# Reading the interface of a nanobody designed against IF-1

The target was bacterial translation initiation factor IF-1: MAKEELIEMEGKVTNVLRNQCYRVELENGKEVHAYTSGKMRRFRIRIVLGDKVILEMSPYDLTKGRINYRVKN

The starting binder was a 121-residue nanobody: QWQLVESGGGLVQAGGSLRLSCTASGFTFSTLFLGWYRQTAGNEREWVAFISAKGATIYADSVEGRFTISRDNAKNTVYLQMNSLKPEDTAVYYCAARELDHRTLEGTTYWGQGTPVTVSS

This is the structural model for those sequences.
Amino acid sequence: MAKEELIEMEGKVTNVLRNQCYRVELENGKEVHAYTSGKMRRFRIRIVLGDKVILEMSPYDLTKGRINYRVKN
Amino acid sequence: QWQLVESGGGLVQAGGSLRLSCTASGFTFSTLFLGWYRQTAGNEREWVAFISAKGATIYADSVEGRFTISRDNAKNTVYLQMNSLKPEDTAVYYCAARELDHRTLEGTTYWGQGTPVTVSS
Repeated sequence: MAKEELIEMEGKVTNVLRNQCYRVELENGKEVHAYTSGKMRRFRIRIVLGDKVILEMSPYDLTKGRINYRVKN
Repeated sequence: QWQLVESGGGLVQAGGSLRLSCTASGFTFSTLFLGWYRQTAGNEREWVAFISAKGATIYADSVEGRFTISRDNAKNTVYLQMNSLKPEDTAVYYCAARELDHRTLEGTTYWGQGTPVTVSS
């Protein structure tokens, strides 16, 4: 089974870009380029500056991630 | 009602080891994203380690190679094995759980009460 192929991390949105893309600062301080998942777009989930999000990332490309969830708190 | 209960903290000599445990109840544990944070007086909580629902692990640079996060879904428990402890690791350690709602695509973070760890020279 292909496990650990993707990692999940939490981050905070530091910039809102065009085309449902974002700059996100991860808990480890690294900044990544992120985009919302197709499901989030279909659900019309709005992501704004300062939101906490959960990203799916490849351990082999830590420069980008896919936002799957918005964290409330 | 949910609970997160940390245990395993205490006093240990530098170079020693401790194993922290956090037992969760009131959750579907296998779907939780779990982490450990630590806090010293007057400072913000510092992230230490994270383990996803799928078992992927990530560590802060300051602990990588010394600490290991793991989970046992049958016991509803997440662990932090802390080896080669240093005085700088002294802190209150907090368990964190992130419960994800696939209906709303939102996550909620829950915190334990903390377990103190002191590492003496």

Numbering is sequential along each chain and follows no antibody scheme. The target site included an acidic patch (E8, E10, E27) beside the nonpolar strand residues I7, M9 and I54. It extended to a strand carrying Y69, R70 and V71, followed by K72, and to a largely hydrophobic patch of helix residues K39, M40 and F43 with loop residue I45.

All structures and binding effects here were computed and would need experimental confirmation. Mutated positions belong to the binder, and the baseline is the best design at each step.

1. The first variant combined R to I at position 98 with L to G at position 105, both in CDR3. R98 had formed salt bridges with target E10 and E27, while L105 lay against the hydrophobic patch. The pair lowered predicted affinity. No reliable pose emerged, though losing both charge pairing and nonpolar contact was a plausible cause.

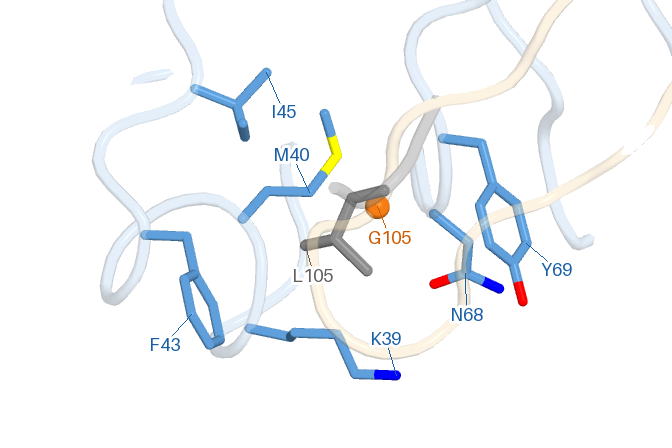
L to G at position 105 near target M40, F43 and I45, with the old side chain gray, the new residue orange and target residues blue. In every panel, a dashed line is a polar contact in that particular model; a bond that most other predictions lack is treated as absent in the text.

2. F to L at position 33, in CDR1, accompanied L to G at position 105. F33 had rested on target E8, and L105 on the hydrophobic patch. These mutations seemed to leave computed affinity lower. The binder could not be placed with confidence, so contacts could not apportion the loss.

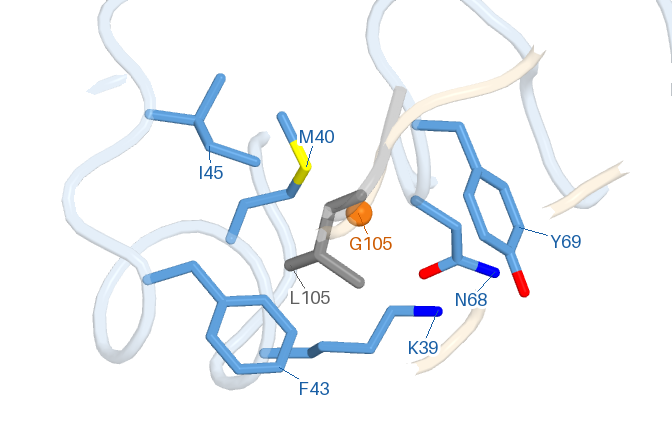
L to G at position 105 beside target K39, M40, F43 and I45.

3. CDR2 received S to L at position 52 and G to P at position 55. S52 had grazed target E8, and G55 had no consistent partner. What followed was a predicted impairment of binding. The pose was uncertain, but leucine may have crowded the interface, or proline may have distorted the loop.

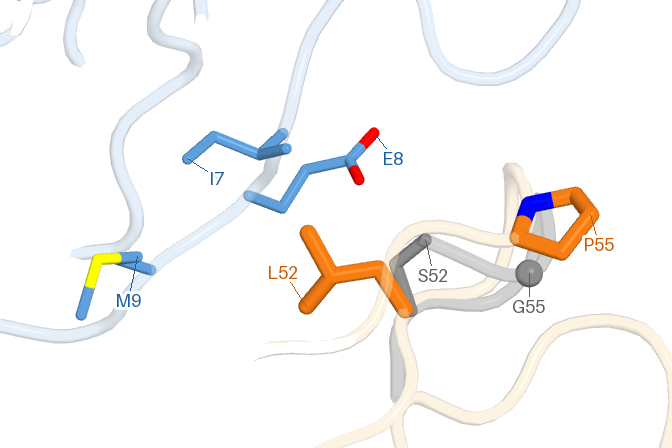
S to L at position 52 and G to P at position 55, laid onto the earlier pose near target I7, E8 and M9.

4. L to R at position 100 replaced a leucine that had touched target I54 and Y69. This mutation strengthened the modelled interaction and entered the baseline. Arginine kept contact with target Y69 and formed a salt bridge with E8, probably because its long side chain could both pack and deliver a positive charge to the acidic patch.

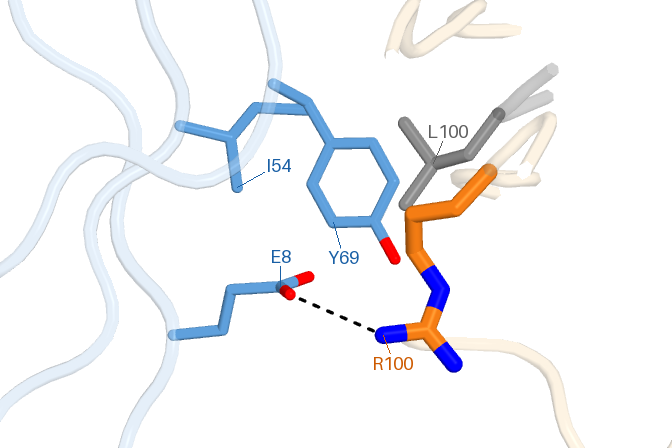
L to R at position 100 with target E8, I54 and Y69.

5. Next came R to Y at position 98 and G to A at position 107. In this baseline R98 paired with target E10 and touched I54, while G107 made backbone hydrogen bonds to target R70 and K72. The variant performed far better than the baseline in the predictions, and both mutations were kept. Y98 hydrogen-bonded to target E10 and lay against E10 and I54, and A107 preserved the backbone bonds while reaching target V71. Binder F33 also gained contact with target M9 and I54, and binder Y37 bonded to target E10. A closer fit seemed likely, though neither mutation could be credited alone.

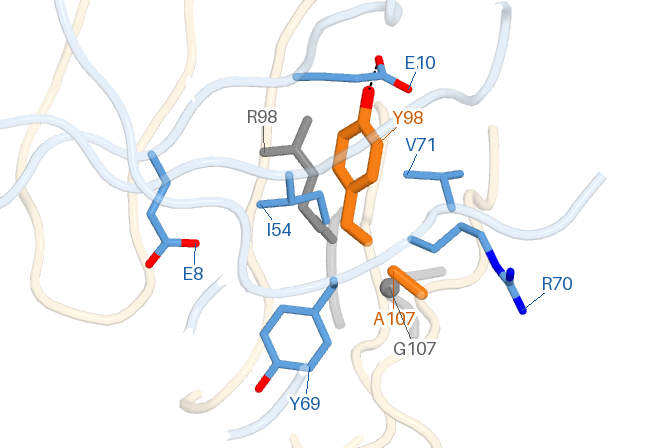
R to Y at position 98 and G to A at position 107 with target E10, I54, R70 and V71.

6. R to L at position 100 was paired with L to G at position 105. The old residues had engaged target E8, I54 and Y69, and the hydrophobic patch, respectively. Predicted affinity was much lower than the baseline's. There was no dependable pose, but two separate anchors may have been weakened together.

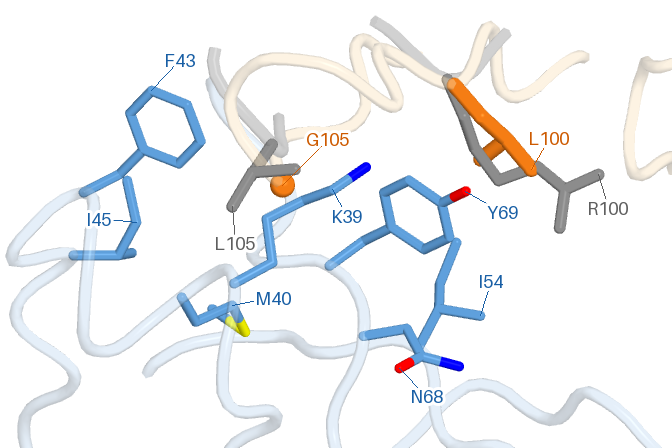
R to L at position 100 and L to G at position 105 with target M40, F43, I54 and Y69.

7. This variant carried F to K at position 50 and R to N at position 103. F50 had covered target M9, E10 and E27, whereas R103 only brushed target F43. The pair sharply lowered predicted affinity. K50 formed a salt bridge with target E27 and N103 stayed marginal, but binder F33 lost target M9 and I54, and binder Y37 lost its bond to target E10. The new charge pair apparently could not replace the lost packing.

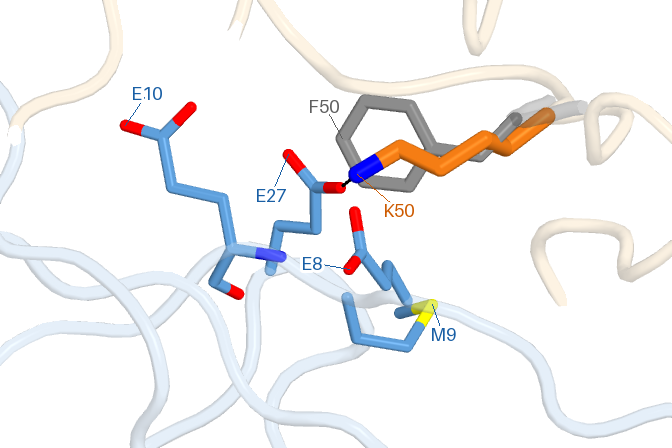
F to K at position 50 with target M9, E10 and E27.

8. A to S at position 56 joined L to G at position 105. A56 had skimmed target E5, L6 and I7, while L105 occupied the hydrophobic patch. The mutations appeared to leave computed affinity far lower. No trustworthy pose was obtained, although the recurrence of G105 in weaker variants made it the likelier cause.

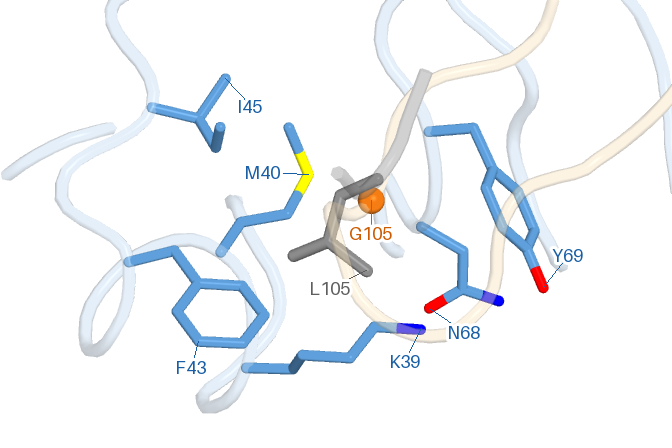
L to G at position 105 facing target M40, F43, I45 and Y69.

9. The binder was changed by Y to V at position 98 and R to Q at position 103. Y98 had engaged target E10 and I54, and R103 had grazed target F43. A large predicted impairment followed. Q103 remained peripheral, V98 scarcely reached its partners, and target E10 lost its hydrogen bonds to binder positions 98 and 37. Valine, short and without a hydroxyl, was probably a poor substitute.

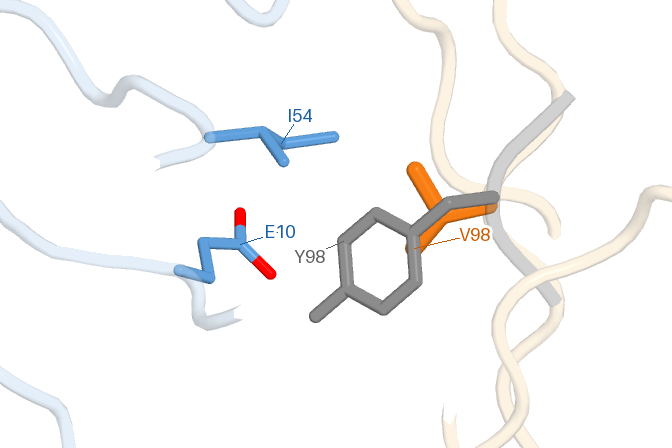
Y to V at position 98 with target E10 and I54.

10. F to L at position 33 came with I to V at position 58. F33 had contacted target E8, M9 and I54, and I58 had contacted target I7 and M9. Together they strengthened the modelled interaction, giving a new baseline. L33 retained target E8 and I54, and V58 retained both partners. Smaller nonpolar residues may have fitted more comfortably, but the contacts did not explain the gain.

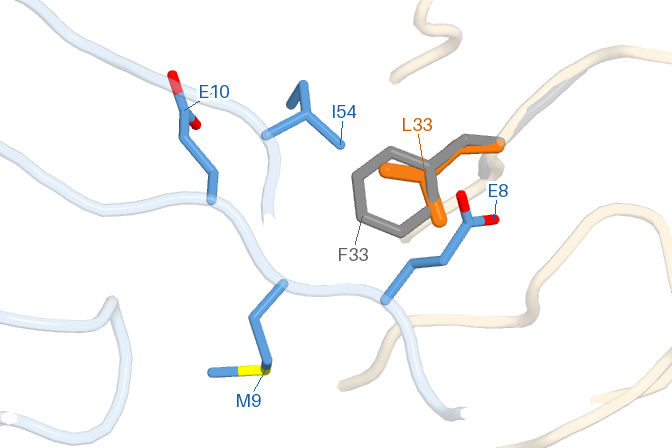
F to L at position 33 with target E8, M9 and I54.

11. L to G at position 105 was combined with E to T at position 106. L105 had sat on the hydrophobic patch, while E106 paired with target R70 and touched K72. The variant was predicted to perform worse than the baseline. The backbone bond to target R70 and the K72 contact survived. The hydrophobic packing, the salt bridge and binder H102's backbone hydrogen bond to target K39 disappeared, which probably accounted for the decline.

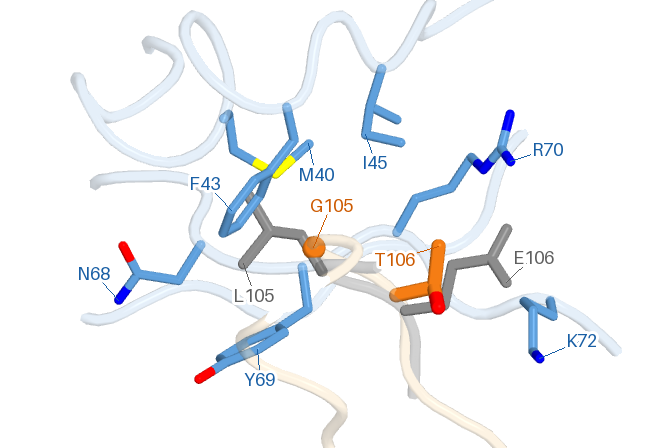
L to G at position 105 and E to T at position 106 with target M40, F43, R70 and K72.

12. The next mutations were F to M at position 50 and L to F at position 105. F50 had lain against target M9, E10 and E27, and L105 against the hydrophobic patch. Computed affinity was seemingly about the same, so the baseline stood. F105 preserved leucine's contacts, whereas M50 touched only lightly, and the bonds from binder Y37 to target E10 and binder H102 to target K39 were lost. The larger ring at 105 may have offset those losses.

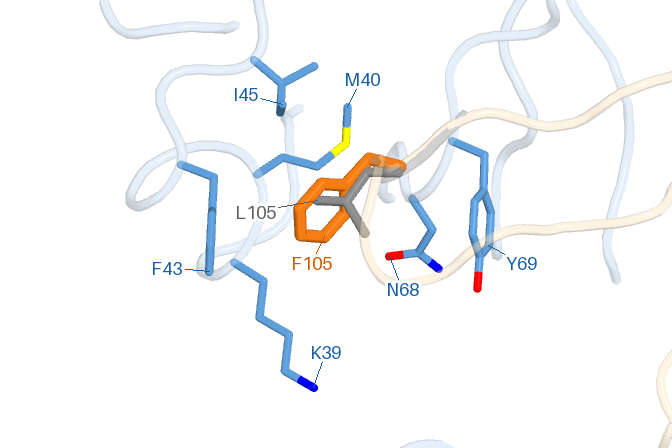
L to F at position 105 with target K39, M40, F43 and I45.

13. K to Y at position 54 accompanied L to V at position 105. K54 had just reached target E5, and L105 had covered the hydrophobic patch. The pair kept predicted affinity roughly unchanged and was not adopted. Y54 rested on target K3 and E4, and V105 kept leucine's partners, suggesting that the patch accepted nonpolar side chains of several sizes.

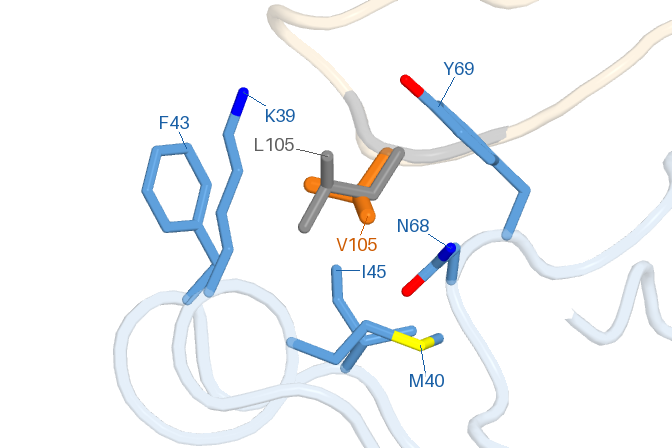
L to V at position 105 with target K39, M40, F43 and I45.

14. R to L at position 100 and E to I at position 106 replaced residues that had formed salt bridges with target E8 and R70, respectively. They seemed to leave computed affinity about where it was, and the baseline remained. L100 touched target Y69, and I106 lay along target R70 and K72. Since arginine alone had helped at 100, packing by I106 may have compensated for its removal.

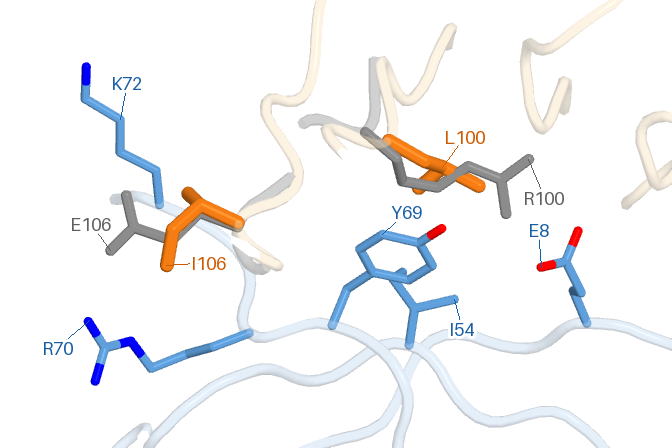
R to L at position 100 and E to I at position 106 with target E8, Y69, R70 and K72.

15. The binder next received S to F at position 52 and T to D at position 108. S52 had sat against target E8, and T108 had brushed target K72. What followed was a severe impairment of predicted binding. D108 gained a salt bridge with target K72 and F52 still touched target E8, but binder W47 and A56 lost target M9 and I7, respectively. Bulk at 52 may have pushed this face away.

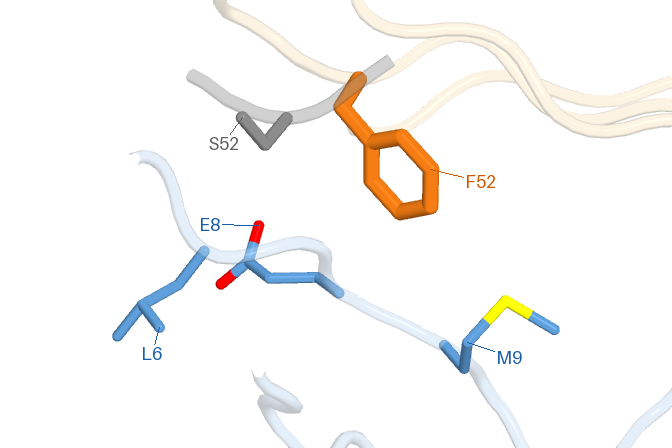
S to F at position 52 with target L6, E8 and M9.

16. L to D at position 33 was paired with V to I at position 58. L33 had touched target E8 and I54, and V58 target I7 and M9. The pair greatly weakened the modelled interaction, and no reliable pose emerged. Earlier baselines had accommodated I58, so repulsion between aspartate and the acidic patch was the likelier explanation.

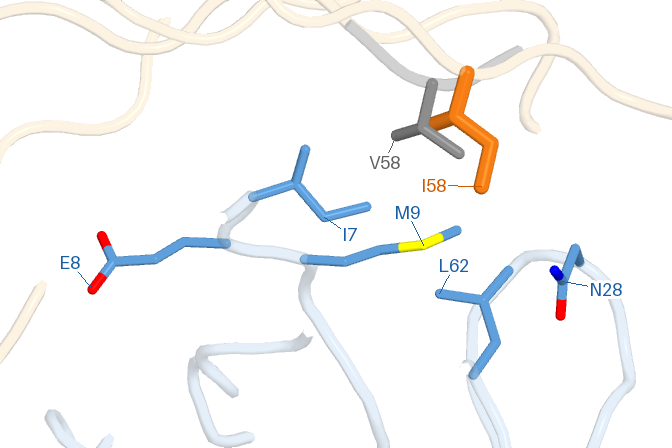
V to I at position 58 with target I7, M9 and N28.

17. L to K at position 33 changed only the leucine resting on target E8 and I54. This variant performed far worse than the baseline in the predictions. Lysine touched target E8 without a salt bridge and lost I54, while binder S52 and A56 lost target E8 and I7, respectively. Despite its acidic surroundings, the position apparently needed a nonpolar side chain.

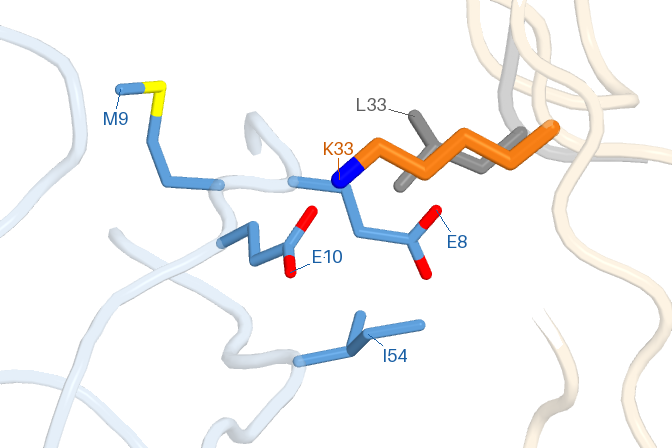
L to K at position 33 with target E8, E10 and I54.

Variant 10 ranked best overall, carrying L33, V58, Y98, R100 and A107. Its predicted binding was far better than the start's, and its interface was modelled with confidence.

Its sequence was: QWQLVESGGGLVQAGGSLRLSCTASGFTFSTLLLGWYRQTAGNEREWVAFISAKGATVYADSVEGRFTISRDNAKNTVYLQMNSLKPEDTAVYYCAAYERDHRTLEATTYWGQGTPVTVSS

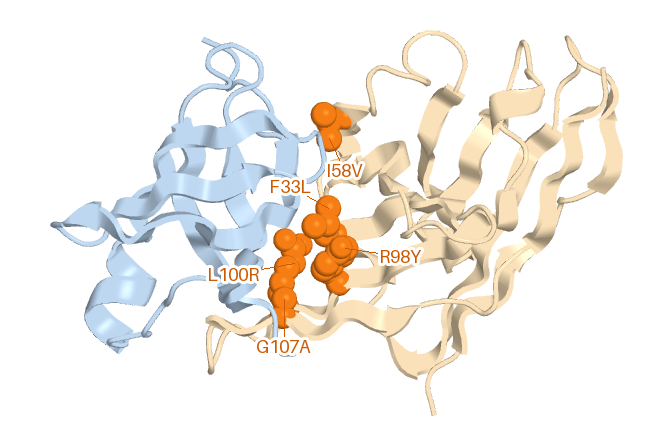
The final complex, with the target pale blue, the binder pale orange and side chains that differ from the start as orange spheres.

Around the target's acidic patch, the predictions favored a binder with tyrosines at 37 and 98 to bond with E10, and arginine at 100 to pair with E8, although leucine there was tolerated alongside I106. They also favored nonpolar support from binder L33, W47, F50 and V58, and a small residue at 52. Along target R70 to K72, they favored backbone hydrogen bonds from 105 and 107, with alanine at 107 and leucine, phenylalanine or valine at 105 to cover the hydrophobic patch.

The clearest thing to avoid was charge at 33. Glycine at 105, branched aliphatic residues at 98, lysine at 50 and bulk at 52 were also disfavored, though each was seen only with a second mutation. In these predictions, a new salt bridge did not rescue a variant that had given up its packing around target M9.